The target is an RNA 2'-phosphotransferase from an unclassified Caudoviricetes virus, and the sequence used may be one domain of the protein.

Target sequence: MKLYHATDFDNLGKILAEGLKPSAGVIYLAESYEKALAFLSLRNVDTIVVLELEVDIEKCTESFDHNEKMFCSLFHFDTCRAWTYDKTIEVDDIDFSKARKYDRK

The binder was a nanobody of 118 residues. Both chains are numbered sequentially, so its positions follow no antibody numbering scheme.

Starting nanobody: QVQLVETGGGLVQAGGSLRLSCATSGFPVRGNIVGWYRQAPGKERELVASITSRGSLRYADSVKGRFTISRDNAKNTISLEMNSLKPDDTAVYYCNIIIREEPVQVNWGQGTQVTVSS

Predicted structure:
């Protein structure tokens, strides 16, 4: 299943060296580029990159840590579901040609 | 197309110094992530040093105080000054640029061998 992870562009050097590692035990994954972007857009990050990741959804846990109603209202989404993954996604499993960049003002 | 060519590798005695240079073309080094990575036989590639898009410097713990990364935006080059070299620094060293574009581009050089003898 294709899921999406938003991160600071300046983290890509570390991701390229070590893979995408869990932070505080988990990697947060979203339904789409736009929804991943929304999760990180509430933080003060100048350039966001959203990675498209192929994951086995049976190895993920749905997360309810966020205020879904608030995100749906604020960003005009019908749904804003998230999942957690508790292992490293290795660099060879990341297709950087599918990564999208988003600059803030 | 982006091209990266590393030079300056070679054989050096422990305690010695080398300076690696990476000539880049196709995109400016300014505003992008640039770095040096290394890979020893049988090991995974690791970050040695990088300069973030905002200009912040990052070093692997194993090279702090011995290695210095720099860039020359006018010459479009990235350099790694390596001092107090140890046999454990023996590896192929790769220059890398991560280009802040849509889509994001990750570009590697071909690598240069550094061998540090006892």
């Amino acid at each position: 299943m294709k899921l999406y992870h938003a991160t600071d562009f300046d983290n890509l050097g570390k991701i390229l060296a070590e893979g995408l590692k869990p932070s505080a035990g988990v990697i947060y994954l979203a339904e789409s580029y736009e929804k991943a972007l929304a999760f990180l857009s509430l933080r003060n990050v100048d350039t966001i990159v959203v990675l498209e990741l192929e994951v086995d959804i049976e190895k993920c846990t749905e997360s309810f840590d966020h205020n879904e109603k608030m995100f749906c209202s604020l960003f005009h989404f019908d749904t804003c579901r998230a999942w957690t993954y508790d292992k490293t996604i290795e660099v060879d499993d990341i297709d950087f040609s599918k990564a999208r960049k988003y600059d803030r003002k | 197309q982006v091209q990266l060519v590393e030079t300056g590798g070679g054989l050096v005695q422990a305690g010695g110094s080398l300076r690696l240079s990476c000539a880049t073309s196709g995109f400016p080094v300014r505003g992008n992530i640039v770095g040096w990575y290394r890979q020893a036989p049988g090991k995974e590639r690791e970050l040695v040093a990088s300069i973030t898009s905002r200009g912040s410097l990052r070093y692997a713990d194993s090279v702090k105080g011995r290695f210095t990364i720099s860039r020359d935006n006018a010459k479009n080059t990235i350099s790694l000054e390596m001092n107090s070299l140890k046999p454990d620094d023996t590896a192929v060293y790769y220059c890398n640029i991560i280009i802040r574009e849509e889509p994001v581009q990750v570009n590697w050089g071909q690598g240069t061998q550094v061998t540090v003898s006892s």

The site combined a helical stretch of the target between F9 and E18, the strand residues T47 and V49, and a segment near the C terminus from F96 to K101.

Binding was never measured, and every structure and outcome here came from a predictive model. A script chose the mutations, and each round was built on and compared with the baseline, the best design up to that point. The first baseline was the starting nanobody, which the model could not place on the target with confidence.

## Round 1: position 103

The variant with P to S at position 103, in CDR3, was predicted to bind less well than the baseline. Removing proline frees a loop's backbone, but neither design had a reliable placement, so no contact could explain the result. The proline stayed.

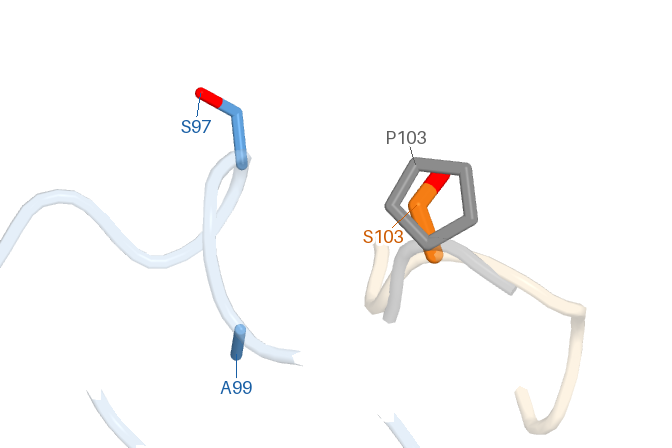
P to S at position 103 near target S97 and A99, with the old side chain gray, the new one orange and the target's residues blue. In every panel, a dashed line is a polar contact in that particular model; a bond that most other predictions lack is treated as absent in the text.

## Round 2: positions 54 and 103

Introducing R to G at position 54, in CDR2, and P to R at position 103 loosened the predicted grip on the target. The pair removed a positive charge from one loop and added one to another. The binding mode remained uncertain, and neither mutation was kept.

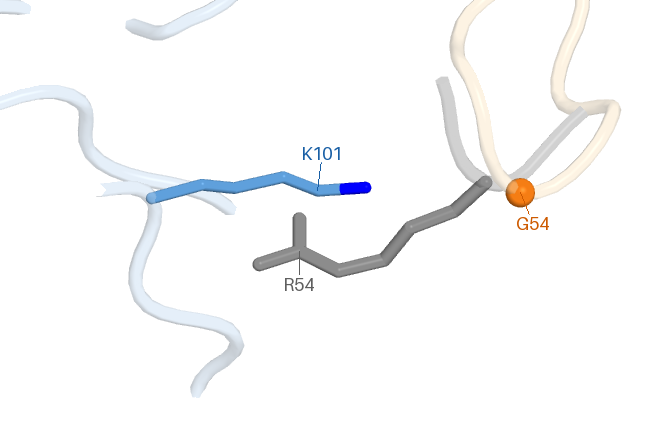
R to G at position 54 in an overlay of the two binders, with target K101.

## Round 3: position 53

S to K at position 53, in CDR2, likely disfavored complex formation. A small hydroxyl side chain became a long, positively charged one, but the model still offered no dependable interface from which to read a cause. The baseline stood.

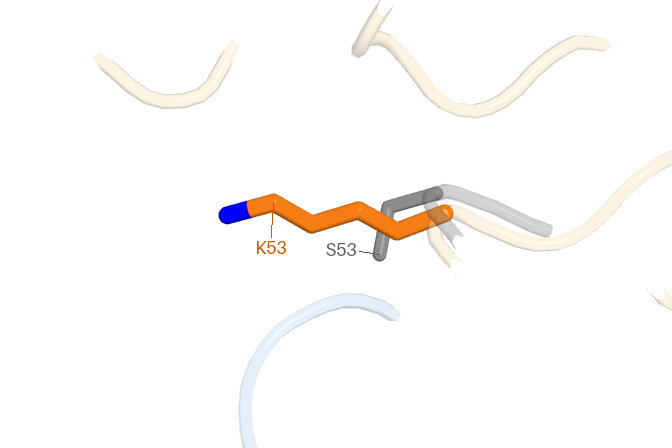
S to K at position 53 in an overlay of the two binders, with no target residue close enough to draw.

## Round 4: position 54

With R to Y at position 54, computed binding was inferior to the baseline's. Tyrosine offered an aromatic face in place of arginine's charge, yet the nanobody's position stayed unresolved. The mutation was dropped.

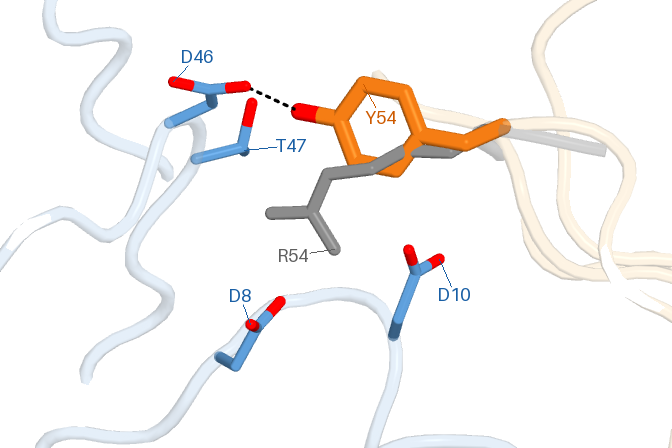
R to Y at position 54, with target D8, D10, D46 and T47.

## Round 5: positions 53 and 54

Combining S to R at position 53 with R to Y at position 54 weakened the modelled hold on the target. This effectively moved the arginine back one place and made CDR2 bulkier. No trustworthy complex emerged, and the pair was discarded.

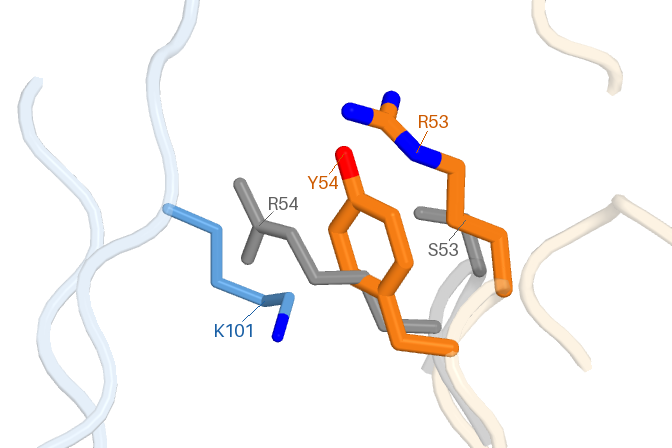
S to R at position 53 and R to Y at position 54 in an overlay of the two binders, with target K101.

## Round 6: positions 98 and 104

I to V at position 98 and V to L at position 104, both in CDR3, were predicted to disfavor the complex. Both side chains stayed hydrophobic, one losing a carbon and the other gaining one. Their fit could not be judged without a reliable placement, and the original residues remained.

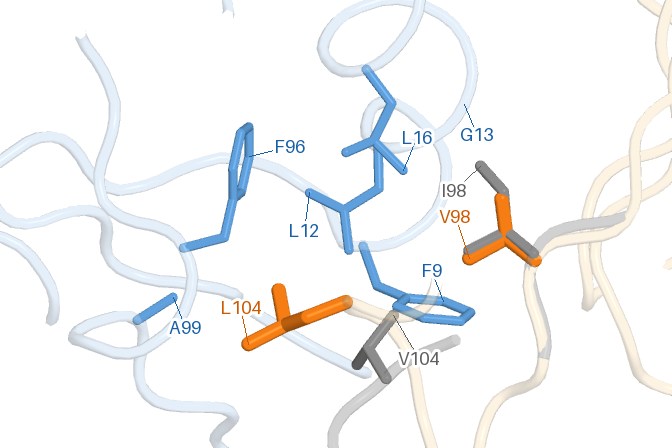
I to V at position 98 and V to L at position 104 in an overlay of the two binders, with target F9, L12, L16, F96 and A99.

## Round 7: positions 53 and 54

The variant with S to G at position 53 and R to K at position 54 fell below the baseline in predicted binding. It kept the loop's positive charge while removing a hydroxyl and adding backbone flexibility. Its contacts were too uncertain to interpret, and it was set aside.

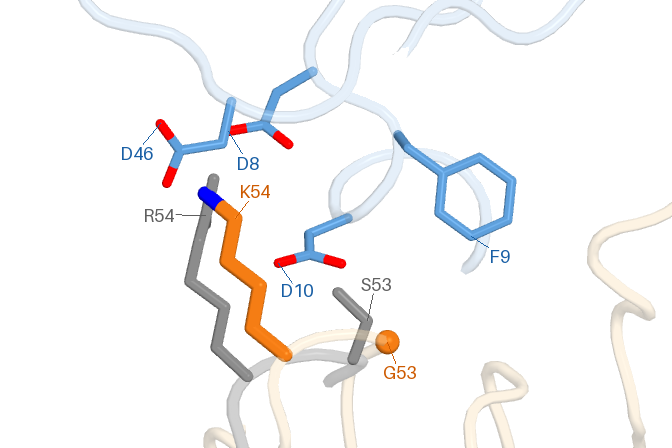
S to G at position 53 and R to K at position 54, with target D8, F9, D10 and D46.

## Round 8: position 103

Putting P to V at position 103 into the baseline reduced its expected grip. Serine and valine had now each fared worse than proline as single mutations. The ring may have usefully restrained CDR3, although no confident structure supported that inference. Proline was retained.

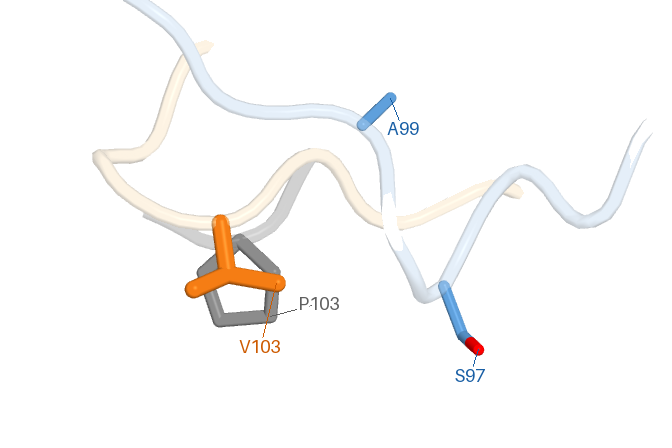
P to V at position 103, with target S97 and A99.

## Round 9: position 53

S to T at position 53 likely favored complex formation, and the variant became the baseline. For the first time, the model placed the nanobody with confidence. Binder T53 rested against target F9 and D10 and made two hydrogen bonds to D10, one involving backbone.

Threonine keeps serine's hydroxyl while adding a methyl group and a branch that limits its motion. It plausibly suited a spot where an aromatic ring adjoined a carboxylate, because it could offer nonpolar surface to one and a hydrogen bond to the other. The lysine, arginine and glycine tried earlier lacked that compact combination.

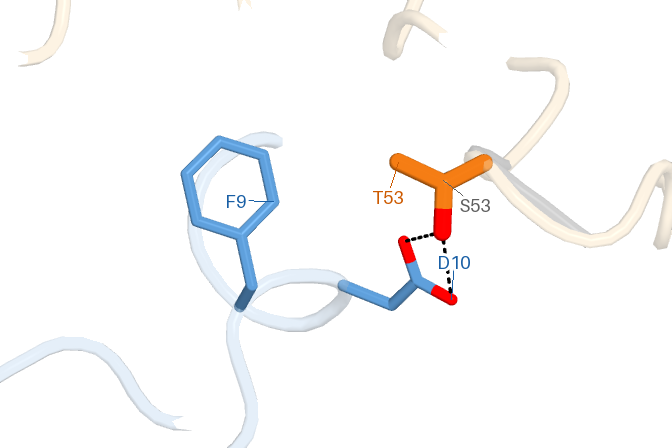
S to T at position 53, with target F9 and D10.

## Round 10: positions 53 and 100

With T to H at position 53 and R to D at position 100, in CDR3, modelled binding was poorer than the baseline's. H53 kept the contact with target F9 and the backbone hydrogen bond to D10, but lost the other hydrogen bond and the packing against D10. Binder I33 also left D10, while binder R58 came against it.

Binder R100 had lain along target F9, T47 and K101, hydrogen bonding to T47. The shorter aspartate kept F9 and K101 and formed a salt bridge with the latter, but no longer reached T47. The new ion pair apparently did not make up for the losses, though the two mutations could not be judged separately. Both were rejected.

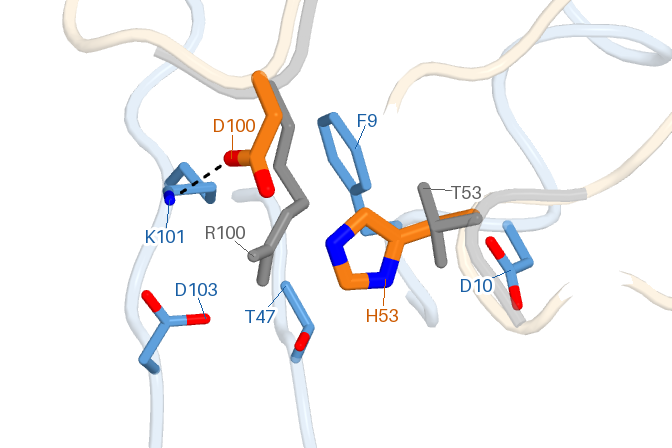
T to H at position 53 and R to D at position 100, with target F9, D10, T47 and K101.

## Round 11: positions 98 and 101

Adding I to Q at position 98 and E to F at position 101, both in CDR3, greatly loosened the predicted grip. Binder I98 had nestled against target F9, L12 and L16, whereas binder E101 had only grazed target K101. The variant could no longer be placed reliably. A polar amide on that hydrophobic patch was a plausible cause, but the phenylalanine may have contributed. The baseline was unchanged.

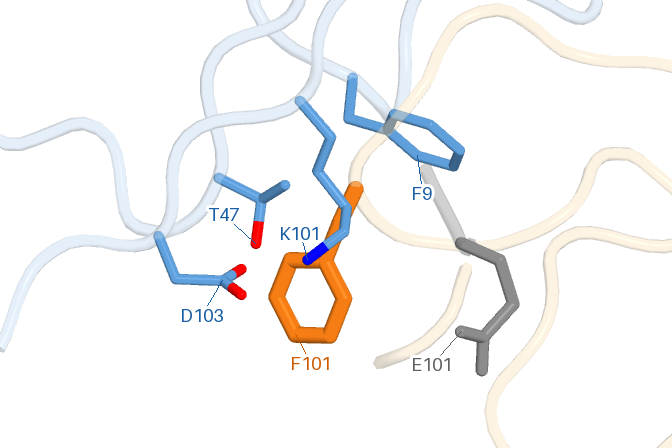
E to F at position 101 in an overlay of the two designs, with target F9, T47, K101 and D103.

## Round 12: positions 33 and 99

I to G at position 33, in CDR1, and I to V at position 99, in CDR3, were computed to disfavor the complex strongly. Binder I33 had covered target F9 and D10, while binder I99 had made only marginal contact with F9. Confidence in the binding mode disappeared. Deleting the side chain at 33 probably stripped packing from the same pair that T53 engaged, although that mutation was not tested alone. Both isoleucines stayed.

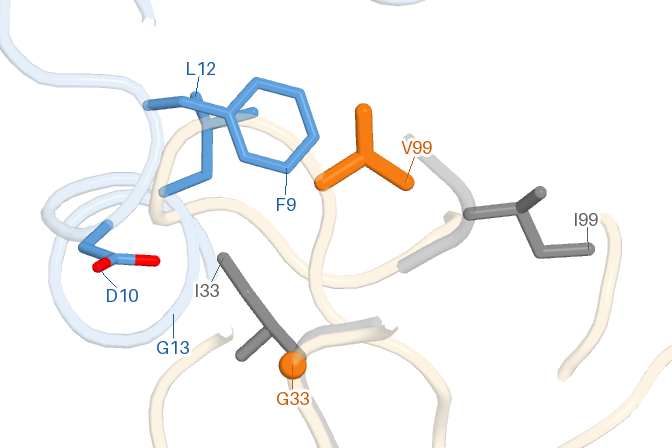
I to G at position 33 and I to V at position 99 in an overlay of the two designs, with target F9, D10, L12 and G13.

## Round 13: positions 98 and 102

The variant with I to Y at position 98 and E to N at position 102, in CDR3, was far inferior in predicted binding. Binder E102 had merely brushed target R100 and K101, while I98 had occupied the patch formed by target F9, L12 and L16. The model again lost a dependable placement, and the pair was dropped.

Valine, glutamine and tyrosine at 98 had all appeared in weaker designs. This suggested that the patch selected for isoleucine's size and shape as well as its hydrophobicity, but each replacement had come with a second mutation.

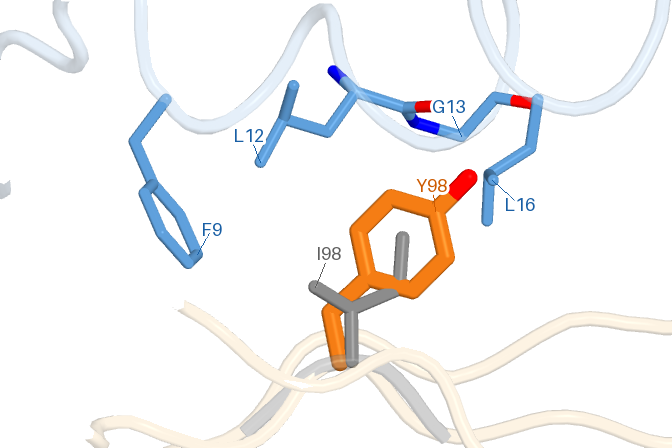
I to Y at position 98 in an overlay of the two designs, with target F9, L12, G13 and L16.

## Round 14: positions 52 and 101

Bringing in T to N at position 52, in CDR2, and E to D at position 101 tightened the modelled grip, and both were carried forward. Local contacts explained little: N52 lay against target D10 as threonine had, and D101 stayed at the fringe of target K101.

The differences lay elsewhere. Binder R58 gave up a hydrogen bond to the backbone of target D10 and gained a salt bridge with E18. Binder L47 reached target A17, and binder V104 reached L12, while binder Y37 lost its hydrogen bond to the backbone of target G13. A small reseating along the helix may have produced the gain, but neither mutation could be credited individually.

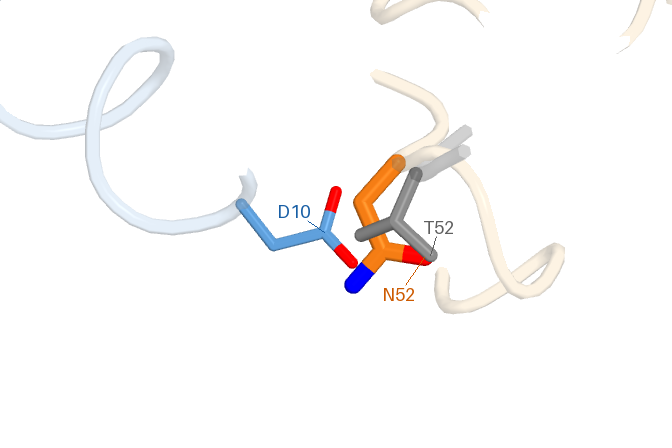
T to N at position 52, with target D10.

## Round 15: positions 102 and 104

E to Y at position 102 and V to W at position 104 likely disfavored complex formation by a wide margin. Binder V104 had sat among target F9, L12, V49 and A99. Tryptophan kept those neighbors and added target K101, while Y102 traded glutamate's slight contact with K101 for packing on target S97.

Across the interface, binder T53 lost its backbone hydrogen bond to D10. Binder Y37 shifted from target L16 to G13, binder L47 shifted from target A17 to K14, and binder E44 came close to the like-charged target E90. The two large rings, singly or together, seemed to have pushed the nanobody out of register, so added local contact came at a cost elsewhere. Neither was kept.

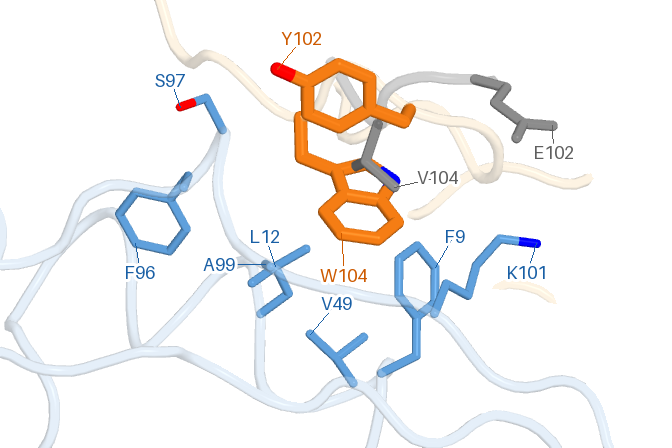
E to Y at position 102 and V to W at position 104 in an overlay of the two binders, with target F9, L12, V49, S97, A99 and K101.

## Round 16: positions 54 and 102

With R to S at position 54 and E to D at position 102, predicted binding was far superior to the baseline's, and both mutations were adopted. Binder R54 had formed salt bridges with target D8, D10 and D46, whereas serine only skimmed D10. At 102, glutamate had hardly met target K101, but the shorter aspartate packed against it and hydrogen bonded to its backbone.

Exposed salt bridges can contribute little once the costs of shedding water and immobilizing a long side chain are paid, and D102 may have secured the CDR3 tip. Serine's own effect remained unknown. Every earlier replacement of R54 had appeared in a weaker design, albeit without a reliable placement, so the improvement belonged to the pair.

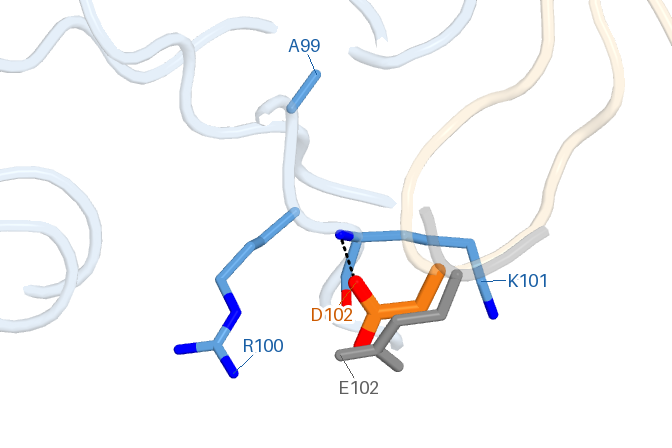
E to D at position 102, with target A99, R100 and K101.

## The resulting design

The round 16 variant was the best overall, with a confidently modelled interface and far better predicted binding than the start. It carried T to N at position 52, S to T at 53, R to S at 54, and E to D at both 101 and 102.

Final nanobody: QVQLVETGGGLVQAGGSLRLSCATSGFPVRGNIVGWYRQAPGKERELVASINTSGSLRYADSVKGRFTISRDNAKNTISLEMNSLKPDDTAVYYCNIIIRDDPVQVNWGQGTQVTVSS

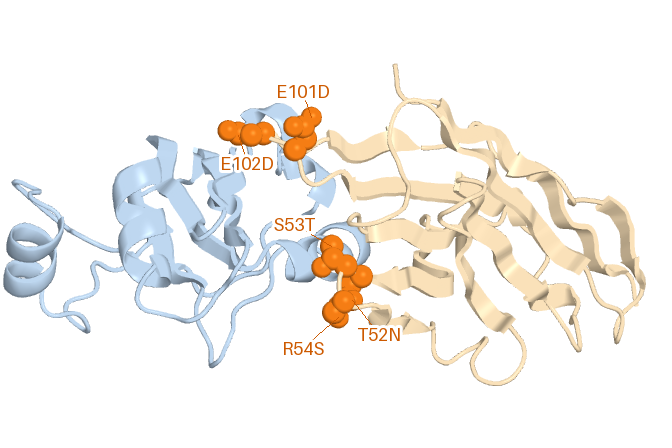
The whole final complex, with the target pale blue, the binder pale orange and the side chains that differ from the start as orange spheres.

## What the target wants

The predictions favored aliphatic side chains of moderate size on the target's hydrophobic surface. Binder I98 covered F9, L12 and L16, while binder V104 met F9, L12, V49 and A99 and made a backbone-to-backbone hydrogen bond with A99. Binder V106 packed on target L16 and F96, and framework residues Y37, L47 and W108 extended the cover over L16 and A17, though these four were never varied.

At target F9 and D10, the predictions favored a compact, branched hydrogen-bonding residue at binder position 53, where threonine was the only gain isolated by a single mutation. Binder I33 and N52 packed alongside it. Around the edge, the best design placed a long arginine at 100 along target F9, T47 and K101, a short aspartate at 102 against K101, proline at 103 against S97, and R58 opposite E18.

The model disfavored long basic residues at binder position 53 and replacements for P103. With the caveat that they were tested in pairs, it also disfavored glycine at 33, polar or aromatic residues at 98, and large rings at 102 and 104. Extra salt bridges were a poor guide to predicted binding, which appeared to depend more on close-fitting hydrophobic side chains and well-placed hydrogen bonds to target D10 and the backbone of target K101.